The target was a WYL domain-containing protein from Actinomycetes.

Target sequence: MSCVEPTGDPVHRPEGFDLAESWREIADEVDRRRTPLEIQAICVPHGIGLLRMGLGDRLEVGGSTADGRIEVVIRGYNEHTLAGELAGLIEWLEVTGPPGVRDHLASIGNALVERYG

Starting antibody Fv, numbered sequentially along each chain: VH: DVQLQESGPSLVKPSQTLSLTCSVTGDSLYSTRVSWIRKFPGNRLEYMGYVNSSGKANYNPSLKSRISITRDTSKNQYYLDLNSVTTEDTATYYCANFMMSYWGQGTLVTVSA VL: DIVLTQSPATLSVTPGNSVSLSCRASQSVRDYRHWYQQKSHESPRLLIKYESTRASGIPSRFSGSGSGTDFTLSINSVETEDFGMYFCQQGNRSPTTFGGGTKLEIK

Here is the predicted structure of the unmutated complex.
């Protein structure tokens, strides 16, 4: 099955309708609606593979920063569940925005210290 | 650093397709989202859409019937196609990276008979 | 679409003075709000992302503040290289939109 849009318009092929591509487009739209929250972060290079394993298509990889870390965007369902996931990634990942998510992470850290420290 | 550069024709006739290429160079060892933005005469900026690192595109609804943004991963190039242009599509066209922290130089495209 | 209204359209200032540029959103954009500078014959340059975080290499005289509906770019002690256009942008809701711009010019 071809995965490209090689020529012409992507629609208007009665016989050429690609059922697999149409289902992929629908699945992509559903996934975006279920994970509408985006955050920006920087990740150490050796952590990218680990993040991909856990986050799948919710991870988008960008370019390098001046210090050699890799810019990423991570999508999530809501701030609460995403912050929990991000807290578990602290060894590889630093969230750079938005500040609301960073504040939530700090609150998680404070709560953990209070409970277990 | 990431560098972006737009290329393509500077003059397009009405009803034709405007086709531009964004070439990305520098420290982009991984896939990236690339956005297209245009600036009209009078300094109005319009976000046109993006294609992400997986090749999935998202378009401004105002353009959805006419726009296609695609990529060639082997060349690290990103393409903008805007169909059925009119003189109202005259603008400076920019591509920008992932976080819109790096923008290309921009290319002026004039739509004129 | 979320409409961003920038004011004033033009702001004249003597170098050394401080200014504030305003952006108002038609609905809250939370902390997904950003500022760009564009000087004559240059590409836009990201100044502030996510409300108040300065982009890399941006001098500390630039700062962002405000709310998701009414936010401000402040420039303390304007320098001659600061003159040009300034745009706000929201990333909270698709499609991403920009304000109409404020021109900062020498008084």
């Amino acid at each position: 099955m071809s995965c490209v849009e090689p020529t012409g318009d992507p629609v208007h092929r009665p016989e050429g309708f690609d059922l697999a591509e149409s289902w992929r487009e629908i699945a992509d739209e559903v996934d975006r609606r279920r994970t509408p929250l985006e955050i920006q972060a920087i990740c150490v290079p050796h952590g990218i593979g680990l993040l991909r394993m856990g986050l799948g298509d919710r991870l988008e990889v960008g370019g390098s920063t001046a210090d050699g870390r890799i810019e990423v965007v991570i999508r999530g369902y809501n701030e609460h569940t995403l912050a929990g996931e991000l807290a578990g990634l602290i060894e590889w990942l630093e969230v750079t925005g938005p500040p609301g998510v960073r504040d939530h992470l700090a609150s998680i850290g404070n709560a953990l210290v209070e409970r277990y420290g | 650093d990431v560098q972006l550069q737009e290329s393509g024709p500077s003059l397009v006739k009405p009803s034709q397709t405007l086709s531009l290429t964004c070439s990305v160079t520098g420290d982009s060892l991984y896939s990236t989202r690339v956005s297209w933005i245009r600036k009209f005469p009078g300094n109005r900026l319009e976000y046109m859409g993006y294609v992400n690192s997986s090749g999935k595109a998202n378009y401004n609804p105002s353009l959805k019937s006419r726009i296609s943004i695609t990529r060639d991963t082997s060349k690290n190039q990103y393409y903008l196609d805007l169909n059925s242009v009119t003189t109202e599509d005259t603008a400076t066209y920019y591509c920008a990276n992932f976080m819109m922290s790096y923008w290309g130089q921009g290319t002026l495209v004039t739509v004129s008979a | 679409d979320i409409v961003l209204t920038q004011s004033p359209a033009t702001l004249s200032v003597t170098p050394g003075n401080s200014v504030s540029l305003s952006c108002r959103a038609s609905q809250s954009v939370r902390d997904y709000r950003h500022w760009y500078q564009q000087k004559s014959h240059e590409s836009p340059r990201l100044l502030i992302k996510y409300e108040s975080t300065r982009a890399s290499g941006i001098p500390s005289r630039f700062s962002g503040s405000g709310s998701g509906t009414d936010f401000t770019l402040s420039i303390n002690s304007v320098e001659t290289e600061d003159f040009g256009m300034y745009f706000c942008q929201q990333g909270n809701r698709s499609p991403t939109t920009f304000g109409g711009g404020t021109k900062l010019e020498i008084k």

All structures and binding outcomes reported here were computed, not measured.

The first candidate combined VH D27R, S53T and K56R with VL Y50N. VH D27 and the VH S53 backbone had hydrogen-bonded to target S64 and E60, respectively, VH K56 had formed salt bridges with target D28 and D57, and VL Y50 had covered target Q40, G97 and P98, hydrogen-bonding to Q40. The candidate ranked far below the starting design, which remained the template. No reliable complex emerged, leaving the loss of the aromatic ring as one possible cause among several.

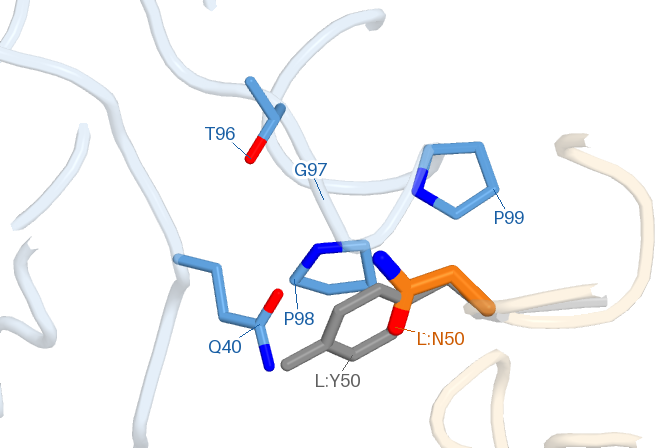
VL Y50N near target Q40, G97 and P98, with the old side chain gray, the new one orange and target residues blue. Here and below, any dashes link polar atoms that lie close in one sampled model; the description keeps to bonds found in a majority of the models.

VH Y30T in CDR-H1 replaced a ring lying against target V61 and I70, while VL T96Y in CDR-L3 changed a residue without lasting contacts. Predicted binding improved, and this became the template. VH T30 made no persistent contact, but VL Y96 hydrogen-bonded to target E38, and in an adjusted pose framework VH K64 formed a salt bridge with target E29. Tyrosine's longer reach may have helped, although neither mutation was tested alone.

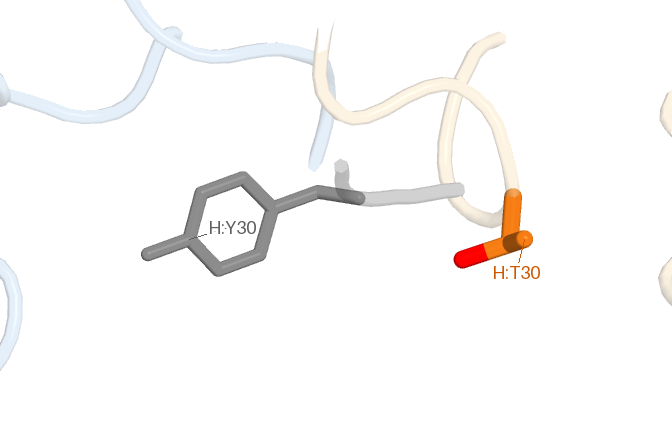
VH Y30T, with no target residue near enough to be drawn.

VH S31L and S53N were next combined with VL Y50T. VH S31 had grazed target V61 and G62, VH S53 had hydrogen-bonded to the V61 backbone, and VL Y50 had rested on target Q40, G97 and P98. Predicted binding was greatly reduced. The complex could not be modelled reliably; threonine may have been too small to cover the tyrosine's patch.

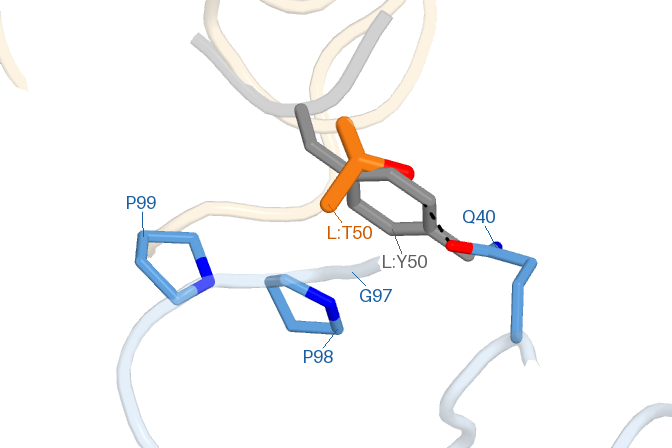
VL Y50T beside target Q40, G97, P98 and P99.

VL Y32R and Y50L replaced two tyrosines flanking target P98. VL Y32 had also contacted target L37 and E38 and hydrogen-bonded to the E38 backbone. This candidate ranked much lower and gave no dependable pose. Aromatic rings stack well against proline, and neither replacement offered such a flat face.

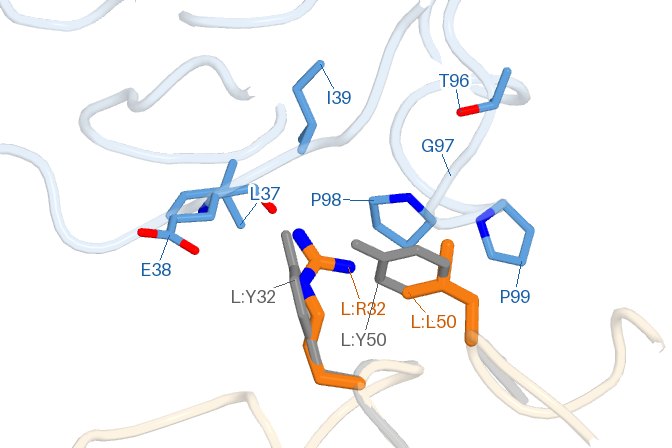
VL Y32R and Y50L near target L37, E38, G97 and P98.

Another candidate carried VH T32Y and A57D with VL Y32V. VH T32 had lightly touched target V61 and G62, VH A57 had skimmed target R32, and VL Y32 had bridged target L37, E38 and P98. It ranked lower. VH Y32 reached target G63 and VH D57 stayed marginal, while VL V32 lost contact and VL D31 left target P98. Valine was probably too short to stand in for the ring.

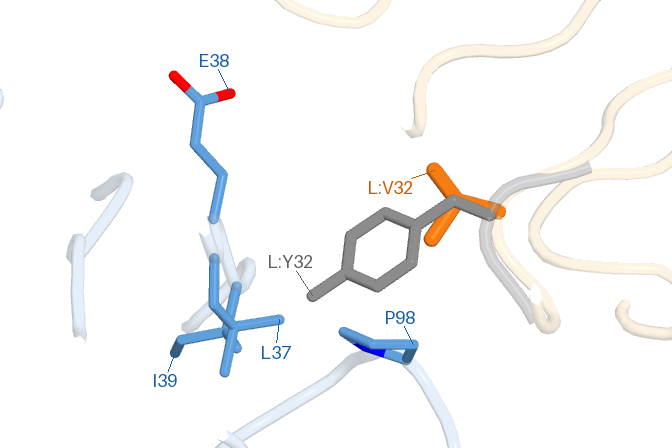
VL Y32V beside target L37, E38 and P98.

VH S53Y replaced the serine bonded to the target V61 backbone, and VL Y50F removed the hydroxyl from the ring over target Q40, G97 and P98. Predicted binding was reduced. VL F50 kept those contacts and added target P99, whereas VH Y53 instead hydrogen-bonded to target R52 and leaned on E60. The lost backbone bond was a plausible cause, though the hydroxyl may also have mattered.

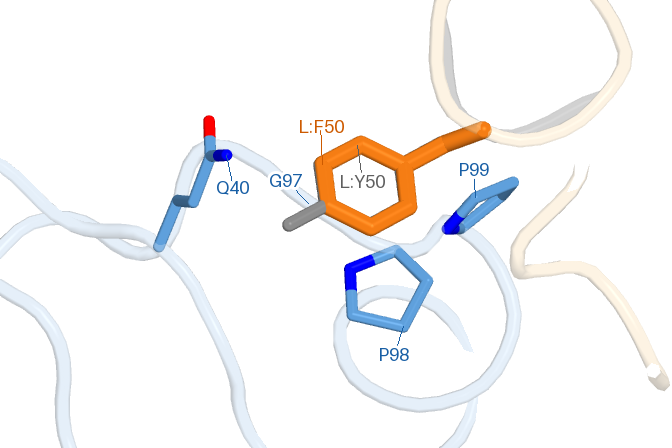
VL Y50F beside target Q40, G97, P98 and P99.

VH S28L and M99L accompanied VL Y32A. VH S28 had brushed target G63 and S64, VH M99 had contacted target Q40, and VL Y32 had lain along target L37, E38 and P98. The ranking was far lower than the template's. No credible pose was obtained, consistent with a need for VL Y32, although the VH mutations could have contributed.

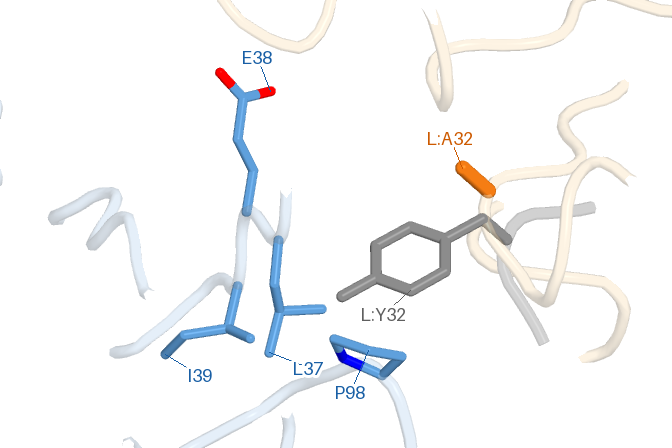
VL Y32A beside target L37, E38 and P98.

VH N58F, VL Y50K and VL Y96V altered residues that had met target R32, the Q40/G97/P98 patch and E38, respectively. Predicted binding fell sharply, and the binder's placement was uncertain. Valine could not supply the hydrogen bond to target E38, and lysine probably covered the proline poorly.

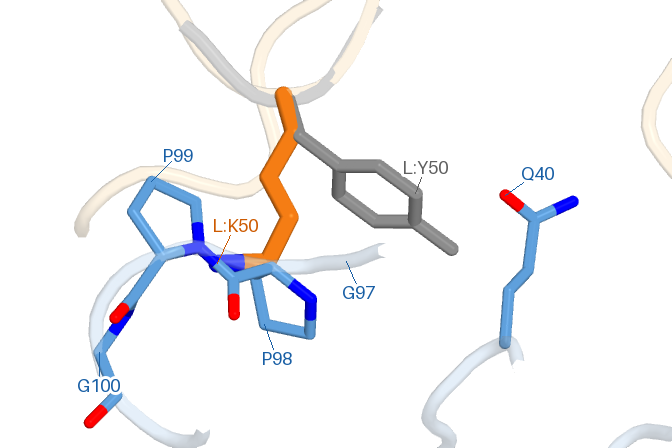
VL Y50K near target Q40, G97, P98 and P99.

The next candidate carried VH L29I, VH T32V and VL R93L. Of the original residues, only VH T32 had touched the target, lightly, at V61 and G62. The candidate ranked higher and replaced the template. VH V32 nestled against target E60, V61, G62 and V73, while the other two new residues made no lasting contact. VH S28 gained a hydrogen bond to the target S64 backbone, and VH N58 one to target R32. Exchanging threonine's hydroxyl for a methyl probably suited this partly nonpolar strand surface, though that mutation was not isolated.

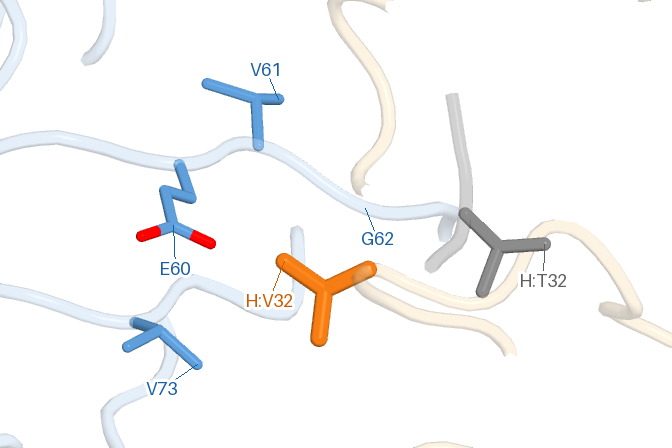
VH T32V against target E60, V61, G62 and V73.

VH V32G removed that side chain, and VL D31S shortened a residue that had contacted target P98 and P99 and hydrogen-bonded to the G100 backbone. A large reduction in predicted binding followed. VH G32 only skimmed the strand, and VL S31 retained just target P98. The binder moved, gaining a hydrogen bond from VL K49 to target Q40 but losing CDR-H2 contacts with target E60 and R32. Both smaller residues likely left gaps.

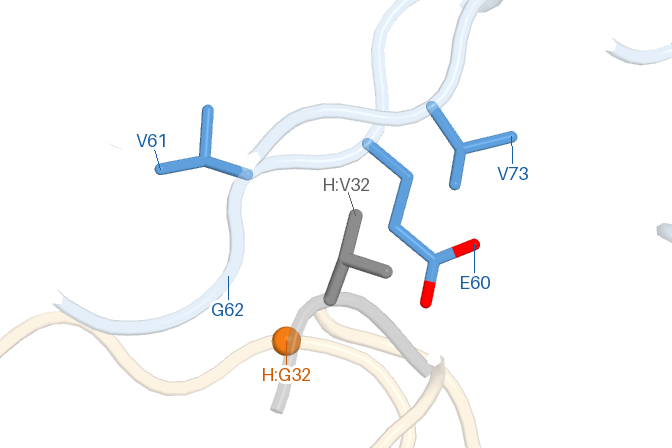
VH V32G beside target E60, V61, G62 and V73.

VH V32K, N52H, S53G and Y59F were made together. VH V32 and N52 had both contacted target E60, VH S53 had bonded to the target V61 backbone, and VH Y59 had grazed target E25. This combination ranked far lower. VH H52 kept E60, but VH K32 made only glancing contact and VH G53 and F59 none. The displaced binder lost its bonds to target G63 and S64 and the VH K56 salt bridge to target D28. Lysine was probably too long for the valine's site.

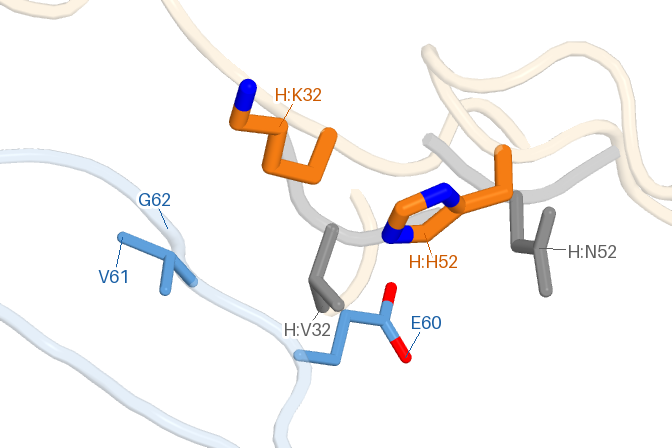
VH V32K and N52H near target E60, V61 and G62.

VH T30H, V32N, Y50H and S53F formed the next set. VH T30 had shared a backbone hydrogen bond with target G63, VH V32 and S53 had engaged the same strand, and VH Y50 had brushed target R32 and E38. Predicted binding was much reduced. In an altered pose, VH H30 and N32 just reached target V61, VH H50 made no contact, and VH F53 lay against target R52. Bulkier or more polar residues apparently disturbed the fit along the strand.

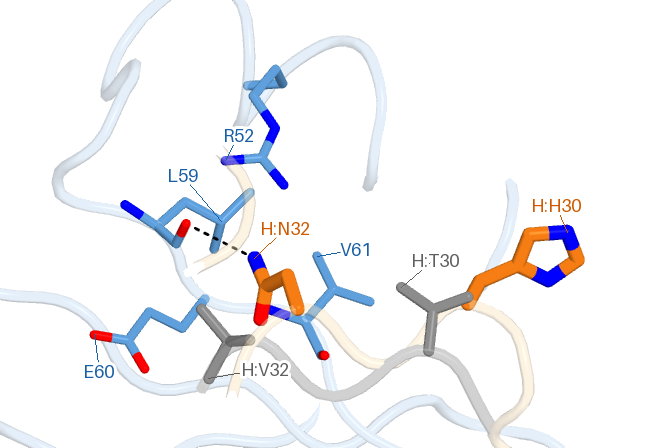
VH V32N and T30H near target R52, E60 and V61.

VL S94G and P95E changed two CDR-L3 residues with no persistent target contacts. The candidate ranked far below the template. VL E95 lay close to the similarly charged target E29, and the binder moved. VL L93 gained target P36, E38 and R75, but CDR-H1 lost contacts with target E60, G63 and S64. Repulsion in this pose, or a loosened loop, may have been responsible.

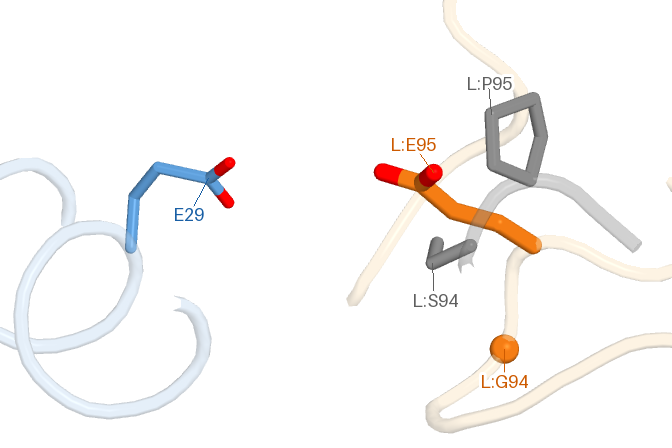
VL P95E and S94G near target E29.

VH T30N, R33N and A57M followed. VH R33 had formed salt bridges with target E38 and E60, and the VH T30 and A57 backbones had bonded to target G63 and R32, respectively. Predicted binding was reduced. In a different pose, VH N30 met target I48, VH M57 grazed target D28, and VH N33 hydrogen-bonded to target E60 and the V61 backbone. These neutral bonds apparently did not make up for the salt bridges.

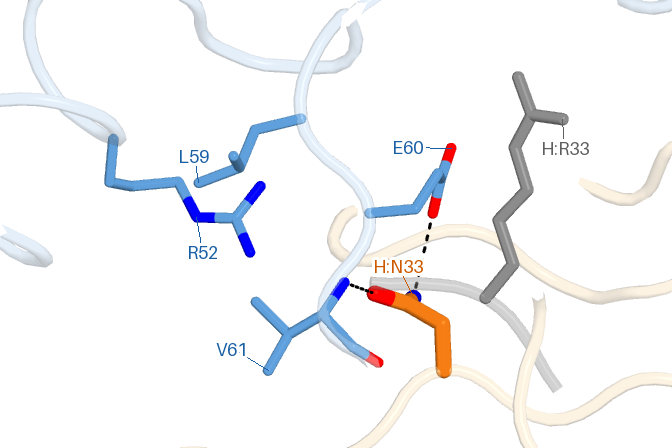
VH R33N near target E60 and V61.

VH R33K, Y59W and F98L replaced the arginine paired with target E38 and E60, a tyrosine near target E25, and a CDR-H3 ring resting on target Q40 and V73. This candidate ranked much lower. VH K33 formed neither salt bridge, VH W59 made no contact, and VH L98 settled against target E60, G62, V72 and V73 as CDR-H1 lost its bonds to target G63 and S64. Positive charge alone seemed insufficient; arginine's broad guanidinium can better span two carboxylates.

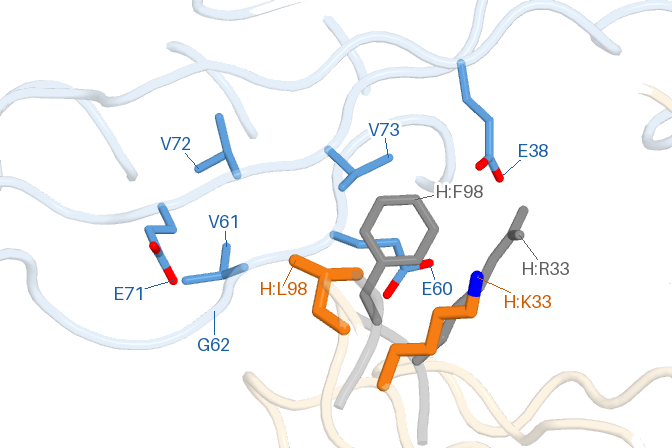
VH F98L and R33K near target E38, E60 and V73.

VH V34W and VL N92Y were combined with VL S94G and P95E, all at positions without lasting target contacts. Predicted binding improved, making this the template. VL Y92 lay against target L37, VL G94 brushed target P36 and E38, and VH W34 and VL E95 made no persistent contact. VL L93 gained target P36, VL R30 a salt bridge with target E79, and VH V32 a contact with target V72. Because S94G and P95E had ranked far lower alone, the reversal depended on V34W, N92Y or both. The new ring's nonpolar contact offered one explanation, while contacts did not reveal a role for the tryptophan.

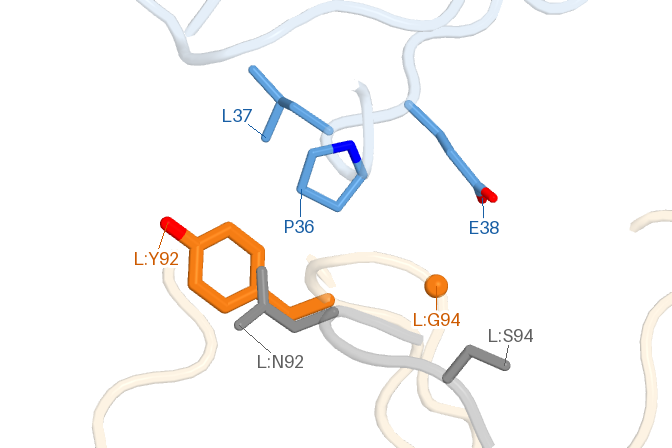
VL S94G and N92Y near target P36, L37 and E38.

That candidate was the best overall and ranked far higher than the starting design, with a confidently predicted interface. It carried VH L29I, Y30T, T32V and V34W, and VL N92Y, R93L, S94G, P95E and T96Y.

Final sequences: VH: DVQLQESGPSLVKPSQTLSLTCSVTGDSITSVRWSWIRKFPGNRLEYMGYVNSSGKANYNPSLKSRISITRDTSKNQYYLDLNSVTTEDTATYYCANFMMSYWGQGTLVTVSA VL: DIVLTQSPATLSVTPGNSVSLSCRASQSVRDYRHWYQQKSHESPRLLIKYESTRASGIPSRFSGSGSGTDFTLSINSVETEDFGMYFCQQGYLGEYTFGGGTKLEIK

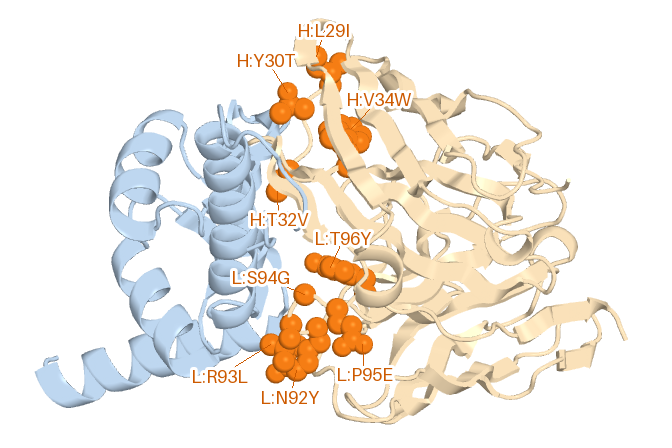
The final complex, with the target pale blue, the binder pale orange and side chains differing from the start as orange spheres.

Overall, the predictions favored a close fit along the target strand from E60 to G63, with compact, nonpolar valine at VH 32, threonine at VH 30 and serine at VH 53. They favored arginine at VH 33 to pair with target E38 and E60, and tyrosine at VL 96 to hydrogen-bond to E38. Tyrosines at VL 32 and 50, supported by VL D31, covered the target surface around Q40 and P98, while nonpolar contacts from VL Y92 and L93 covered P36 and L37. VH F98 and M99 contacted target Q40, VH N58 bonded to target R32, and VH K56, VH K64 and VL R30 complemented outlying acidic residues.

The predictions disfavored removing either ring at VL 32 or 50, replacing VH R33 or S53, and placing glycine, bulky or polar residues at VH 32. They also disfavored the VL S94G and P95E pair on its own, where a carboxylate approached target E29. Because every candidate carried several mutations, these preferences remained inferences from combinations.